# An antibody Fv against ribosomal protein L11 methyltransferase

The target was a sequence from the 50S ribosomal protein L11 methyltransferase of Lactobacillales: HPLRVSRFLTIVPKWEHYTPQQPDELVLTLDPGMAFGTDTHPTTQLMLSLLESLVRGGETMIDVGTGSGILAIAAERLGVSQILATDVDEIAVKNAQANIALNPVSHITVKA

The starting Fv was: VH: QVQLVQSGGGVVQPGRSLKLSCLASGYDIDEYVMNWVKQRPGRGLEWIGRIDSLYDELHYNQDFKDRFTISRDKSKNTLYLQMNSLRPEDTAVYYCAREGPRYLSDWGQGTLVTVSS VL: DIQMTQSPSTLSASVGDRVTITCKASENIYKVLSWYQQKPGKAPKLLIYGANRLATGVPSRFSGSGSGTDFTLTISSLQPDDFATYYCGQDVDLPLTFGQGTKVEVK

In silico complex, binder last:
């Protein structure tokens, strides 16, 4: 089910038909496989909220240990222009690529 | 559906006070940053200030800080601009606006204030 | 304060024309640049945010570009509904500041 993380960010599982409920809502669509519980963890939510307060637009960003790719996806939705997302775990790289495909983003490079 | 409906304007004499209202619907004003913007006839847009009720923060343009006060009433979902010691150069349309992620997303219809003897 | 300078101040154009408006910031504002459209007697309306992202419901003939200090709003094929005044604005530092406006009027 949808989870509102911050003023503007909401996490939604990919099977959910979700209509934005708040003005300027940025929906982050994720495949709820093994990573969904991690993406809704309080630490991840705090990182998303911090990202929301820091992004100005036009930055470049490195997301080390990207996992599901959620921070990279959120960053582009917030206006970061280029993101390199890295993870040593091959399963994480695949998850990140799958999640990126679920969102209106095109400036994220995922690398092992 | 976000809507901002403004009221409280009018014609006042120099030195007097006026309080403008901005009624929000479709969202809770305490969850978003709310701004006031001034537009004099034939001039551009001038930011007055903003209130972030979630973090209890107020910021003012230095030009208005001494005379204008921004406040809100959560129970009425209404934003206010208290304008004191009004001058002829305060004659303008005043807008309230809800702030999105670093832009002004939704604007009220504007309230005309005329300061004239 | 970050000063925003638009050019031209006034632009005469015909339906179908390609219209270009520029906005220059006095210091780096990254991509934190918005464009607003205002018609007489109406409030400003957000068109573009983040320098190049269209607001909901804005026709695709509008586009934005730029980063740093130099920004451009383009209308690819001007329509009757587009005669209005356009403002750029920054939300990097306080006070929020706007360009002086560009009026697009019928030739």
């Amino acid at each position: 089910h949808p989870l509102r993380v911050s003023r503007f960010l909401t996490i939604v599982p990919k099977w959910e038909h979700y209509t934005p409920q708040q003005p300027d809502e940025l929906v982050l669509t994720l495949d709820p496989g093994m990573a969904f519980g991690t993406d809704t963890h309080p630490t991840t939510q705090l990182m998303l909220s911090l990202l929301e307060s820091l992004v100005r637009g036009g930055e470049t960003m490195i997301d080390v240990g990207t996992g599901s790719g959620i921070l990279a996806i959120a960053a582009e939705r917030l206006g970061v222009s280029q993101i390199l997302a890295t993870d040593v775990d091959e399963i994480a790289v695949k998850n990140a690529q799958a999640n990126i495909a679920l969102n209106p983003v095109s400036h994220i490079t995922v690398k092992a | 559906q976000v809507q901002l409906v403004q009221s409280g304007g009018g014609v006042v004499q120099p030195g007097r006070s006026l309080k403008l209202s901005c009624l929000a619907s479709g969202y809770d004003i305490d969850e978003y940053v709310m701004n006031w913007v001034k537009q004099r006839p034939g001039r551009g847009l001038e930011w007055i200030g903003r209130i972030d009720s979630l973090y209890d923060e107020l910021h003012y343009n230095q030009d208005f800080k001494d005379r204008f006060t921004i406040s809100r009433d959560k129970s009425k979902n209404t934003l206010y601009l208290q304008m004191n010691s009004l001058r002829p150069e305060d004659t303008a349309v005043y807008y309230c606006a809800r702030e999105g992620p670093r832009y002004l997303s939704d604007w009220g219809q504007g309230t005309l204030v005329t300061v004239s003897s | 304060d970050i000063q925003m300078t638009q050019s031209p101040s006034t632009l005469s154009a015909s339906v179908g024309d390609r219209v270009t408006i520029t906005c220059k910031a006095s210091e780096n504002i990254y991509k934190v640049l918005s464009w607003y459209q205002q018609k007489p007697g109406k409030a400003p309306k957000l068109l573009i945010y983040g320098a190049n992202r269209l607001a909901t419901g804005v026709p695709s003939r509008f586009s934005g570009s730029g980063s740093g200090t130099d920004f451009t709003l383009t209308i690819s094929s001007l329509q009757p509904d587009d005669f209005a005044t356009y403002y750029c604005g920054q939300d990097v530092d306080l006070p929020l500041t706007f360009g002086q406006g560009t009026k697009v009027e019928v030739k």

The site combined loop residues R7, F8, Q22 to D24, V55 to G58 and G79 with helical residues E52, S53 and E76 to L78. VH faced mainly R7, F8 and Q22 to D24, while VL faced R56 to G58 and E76.

Antibody residues are marked VH or VL and numbered sequentially along each chain; unmarked residues belong to the target. Each trial was compared with the parent sequence, the best design up to that point. All structures and binding outcomes here were computer predictions, not measurements.

## The heavy-chain loops around F8

In trial 1, VH P101D was predicted to weaken binding greatly. The CDR-H3 proline had rested against F8 and D24, and with aspartate the complex could not be modelled reliably. A carboxylate probably suited neither the aromatic ring nor the neighbouring negative charge.

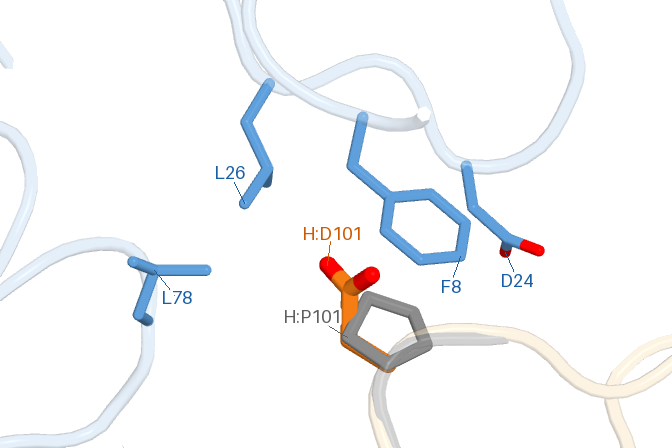
VH P101D is overlaid on the earlier pose near F8, D24, L26 and L78, with the old side chain gray, the new one orange and target residues blue. These views use one predicted model apiece and draw its polar contacts as dashes; some don't hold up in repeat predictions, and the text doesn't count them.

Trial 2, VH Y32F + Y55F, left predicted binding essentially unchanged. In CDR-H1, VH F32 gave up the tyrosine's hydrogen bonds to R4 and Q22 but still lay against R7, F8 and P23, suggesting that the ring mattered more than its hydroxyl. VH position 55, in CDR-H2, only grazed R7 with either residue. Neither swap was kept.

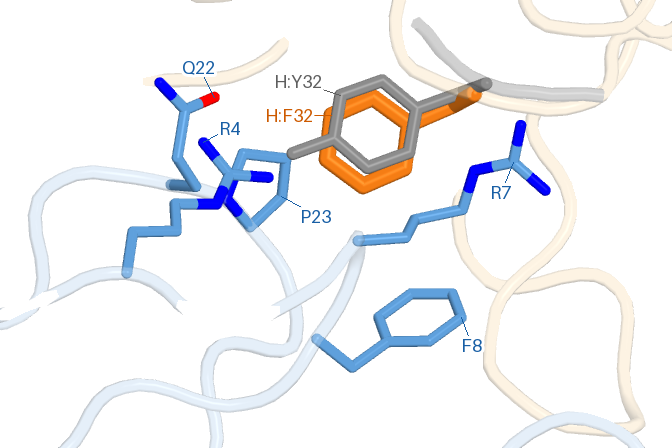
VH Y32F is shown with R4, R7, F8, Q22 and P23.

Trial 3, VH Y32F + V33N, gave a much poorer predicted binder, with no dependable placement on the target. Since VH F32 had just been tolerated, suspicion fell on the asparagine. VH V33 had hardly reached R7, so its role may have been to support the loop.

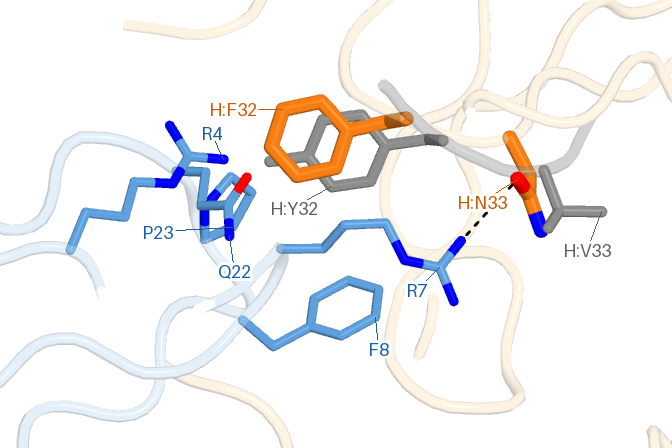
VH Y32F + V33N is shown near R4, R7, F8, Q22 and P23.

With VH E31D + P101I in trial 4, predicted affinity increased. The shorter VH D31 lost the salt bridge to R4 but retained a backbone hydrogen bond with R7. VH I101 kept contact with F8 and exchanged D24 for L26, while VH S105 lost its hydrogen bond to D24. A hydrophobic side chain against F8 and L26 plausibly helped, although the swaps were not tested separately. Both entered the parent sequence.

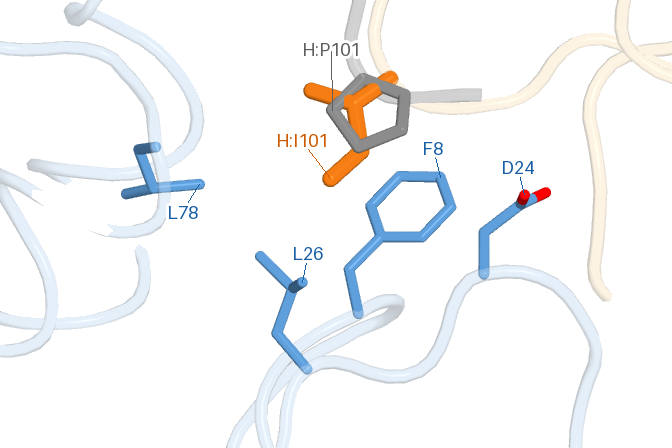
VH P101I is shown among F8, D24, L26 and L78.

In trial 5, VH I101L improved predicted binding further and was carried forward. Leucine contacted F8 but no longer L26, and VL K31 gained a backbone-to-backbone hydrogen bond with R56. Moving the side-chain branch away from the backbone may have let the Fv settle more comfortably across the site.

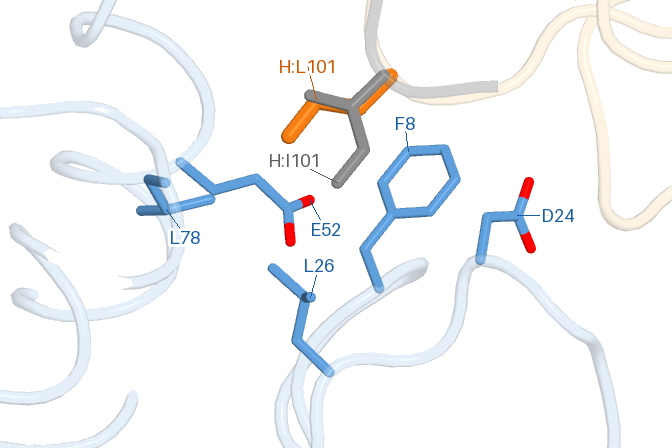
VH I101L is shown with F8, D24, L26, E52 and L78.

After VH D28T + Y32F in trial 6, predicted affinity was about the same. VH position 28, in CDR-H1, had no lasting target contact before or after. VH F32 lost the hydrogen bond to R4 and added contact with P23, while VH D31 gained a hydrogen bond to Q22. These changes apparently balanced, and the parent sequence stayed.

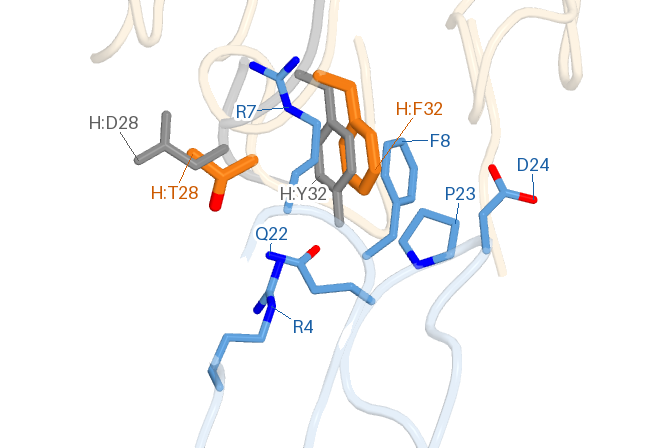
VH D28T + Y32F is shown near R4, R7, F8 and Q22 to D24.

## The flanks at R7 and R56

Trial 7, VH D52W, sharply reduced predicted binding. The CDR-H2 aspartate had formed a salt bridge with R7, and the tryptophan variant yielded no trustworthy complex. Losing the charge partner was a likely cause, perhaps compounded by the indole's bulk.

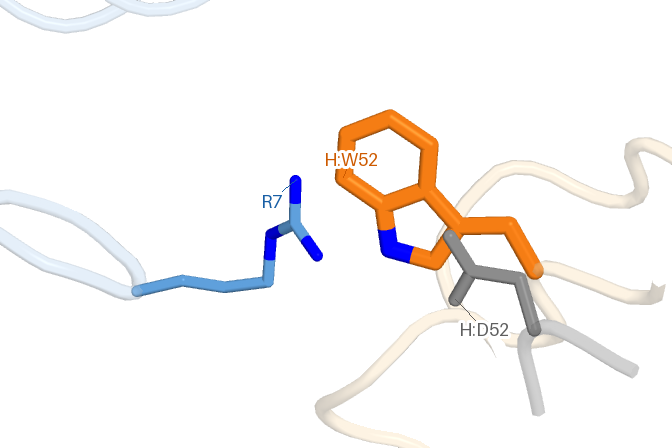
VH D52W is shown beside R7.

The trial 8 variant, VH Y27L + VL Y30V, was expected to be a far weaker binder. VH position 27 only brushed Q22 either way. In CDR-L1, VL Y30 had lain against R56, whereas valine contacted G57 and G58. VL K31 lost those glycines and its backbone bond to R56, and a new contact between VH L101 and L78 did not compensate. The pattern suggested that the aromatic ring had helped position CDR-L1, though the VH swap could also have contributed.

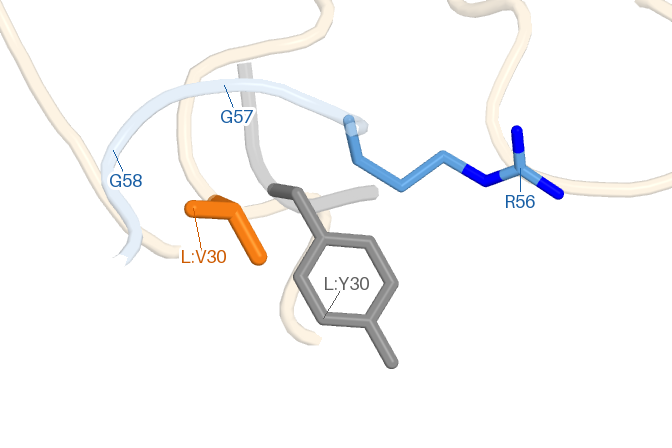
VL Y30V is shown with R56, G57 and G58.

In trial 9, VH Y32F + L58I made no appreciable difference to predicted binding and was not retained. VH position 58, in CDR-H2, remained out of steady contact. As in trial 6, VH F32 traded the R4 hydrogen bond for contact with P23, and VH D31 bonded to Q22.

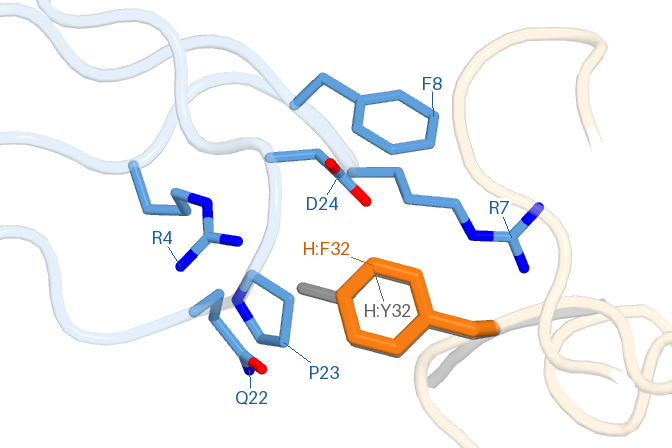
VH Y32F is shown against R4, R7, F8 and Q22 to D24.

## D24 and the light-chain edge

Predicted affinity decreased steeply with VH G100R in trial 10. The CDR-H3 glycine had scarcely met F8 and D24; arginine contacted both and formed a salt bridge with D24. However, VH R98 lost its own bridge to D24, VH Y32 lost contact with R7, and VL K31 lost its backbone bond to R56. The large side chain seemed to displace an existing partner and disturb the wider fit.

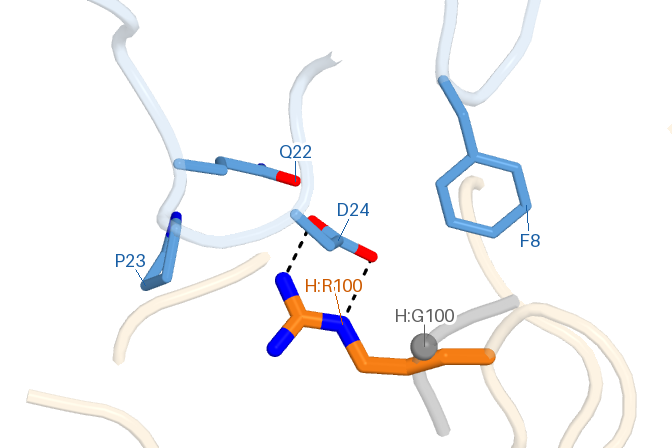
VH G100R is shown with F8, Q22, P23 and D24.

Trial 11, VH Y55R + R98Y, produced a much poorer predicted binder. VH R55 put a positive charge near R7, which tyrosine had only skimmed. At the base of CDR-H3, VH Y98 replaced the salt bridge to D24 with marginal contact to F8 and D24. Added repulsion and lost attraction could each have been responsible.

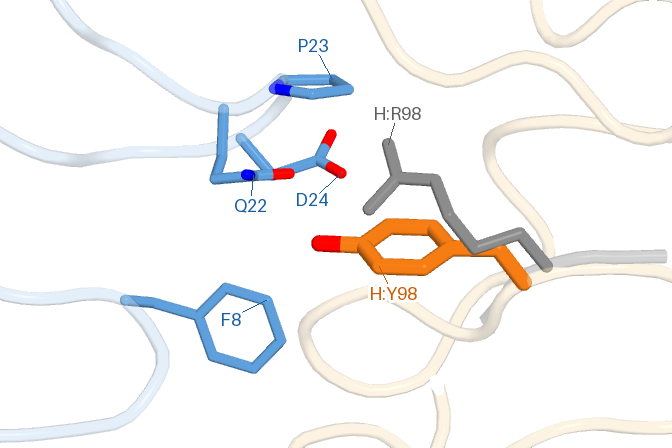
VH R98Y is shown near F8, Q22, P23 and D24.

In trial 12, VH V33Y + VL R53Y was predicted to weaken binding substantially. VH position 33 remained at the fringe of R7. In CDR-L2, VL R53 had hydrogen-bonded to the backbone of E76 and R77, while tyrosine only grazed E76 and G79. Arginine probably suited the carbonyls at this helix end, but the change at VH 33 may also have been costly.

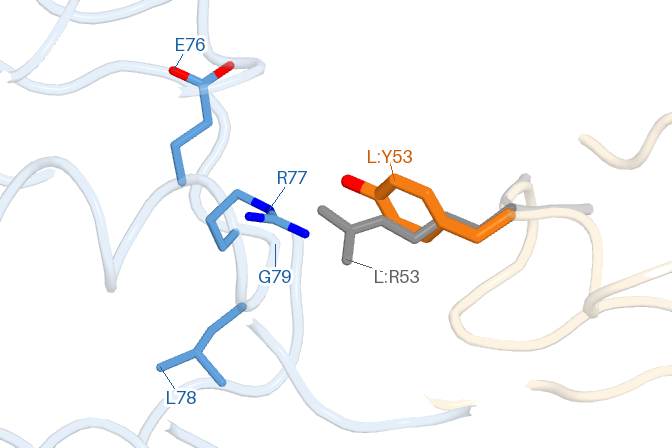
VL R53Y is shown beside E76, R77, L78 and G79.

With VL K31W in trial 13, predicted binding was greatly reduced. Tryptophan still contacted G57 and G58, but the backbone bond to R56 disappeared. VL Y30 also left R56, and VL R53 lost its bonds to E76 and R77. The rigid indole apparently shifted the light chain where flexible lysine had fitted.

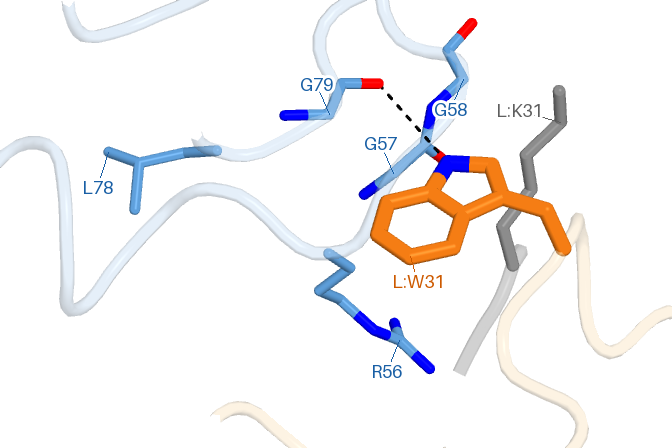
VL K31W is shown with R56, G57, G58, L78 and G79.

## The heavy chain between R7 and D24

Trial 14, VH Y32F + S105A, was predicted to strengthen binding, and both swaps joined the parent sequence. VH F32 again lost the R4 bond and gained P23, with VH D31 bonding to Q22. VH position 105, in CDR-H3, made only slight contact with D24 as serine or alanine. The neutral results of trials 6 and 9 pointed toward the alanine or the combination, but the contacts did not explain the gain.

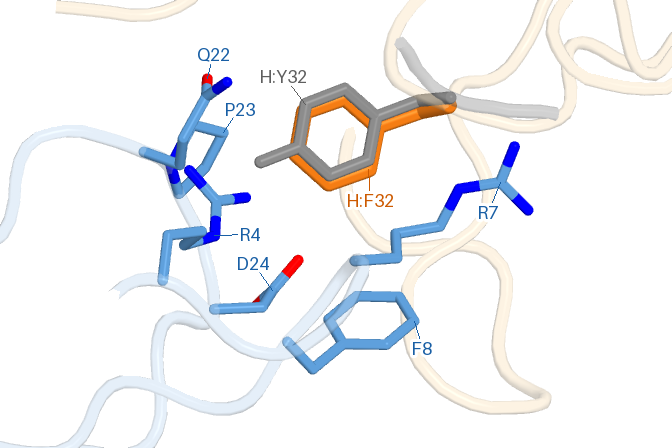
VH Y32F is shown among R4, R7, F8 and Q22 to D24.

In trial 15, VH D52T caused a large decrease in predicted affinity. Threonine lost the salt bridge to R7 and found no stable contact, and VH F32 also slipped off R7. Because a small neutral residue was costly here, as tryptophan had been, the negative charge was probably what mattered.

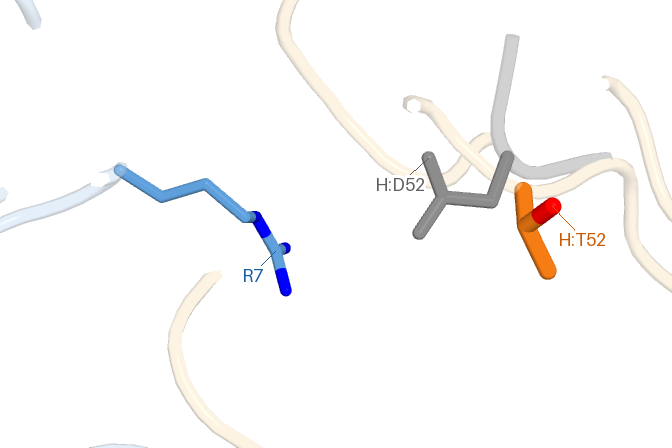
VH D52T is shown next to R7.

## The whole interface

The best design came from trial 14 and carried VH E31D + Y32F + P101L + S105A. It was expected to be a much stronger binder than the starting Fv, and its interface was modelled with confidence.

Its sequence was: VH: QVQLVQSGGGVVQPGRSLKLSCLASGYDIDDFVMNWVKQRPGRGLEWIGRIDSLYDELHYNQDFKDRFTISRDKSKNTLYLQMNSLRPEDTAVYYCAREGLRYLADWGQGTLVTVSS VL: DIQMTQSPSTLSASVGDRVTITCKASENIYKVLSWYQQKPGKAPKLLIYGANRLATGVPSRFSGSGSGTDFTLTISSLQPDDFATYYCGQDVDLPLTFGQGTKVEVK

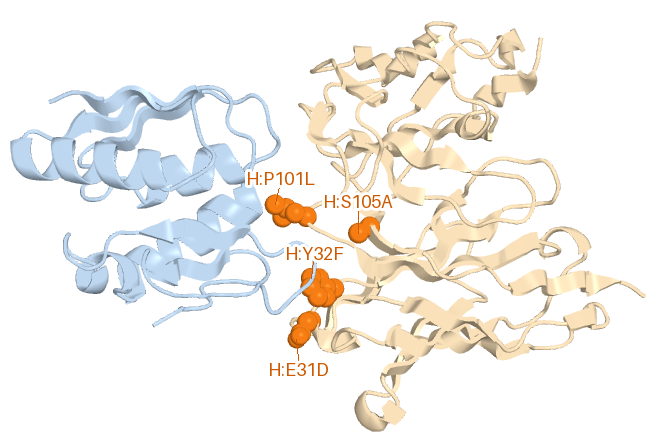
The final complex is shown with the target pale blue, the binder pale orange and side chains that differ from the start as orange spheres.

The predictions favored a hydrophobic side chain at VH 101 against F8, with leucine the best tried, and accepted either tyrosine or phenylalanine at VH 32 against R7, F8 and Q22. They favored complementary charges on either side: aspartate at VH 52 for R7 and arginine at VH 98 for D24. On the light chain, they supported keeping VL Y30 against R56, VL K31 along R56 to G58, and VL R53 at the backbone of E76 and R77.

They disfavored an acid at VH 101, a neutral residue at VH 52, arginine in place of VH G100 and tryptophan at VL 31. Replacing VH V33 or placing a positive charge at VH 55 also looked risky, although those swaps were only seen in pairs.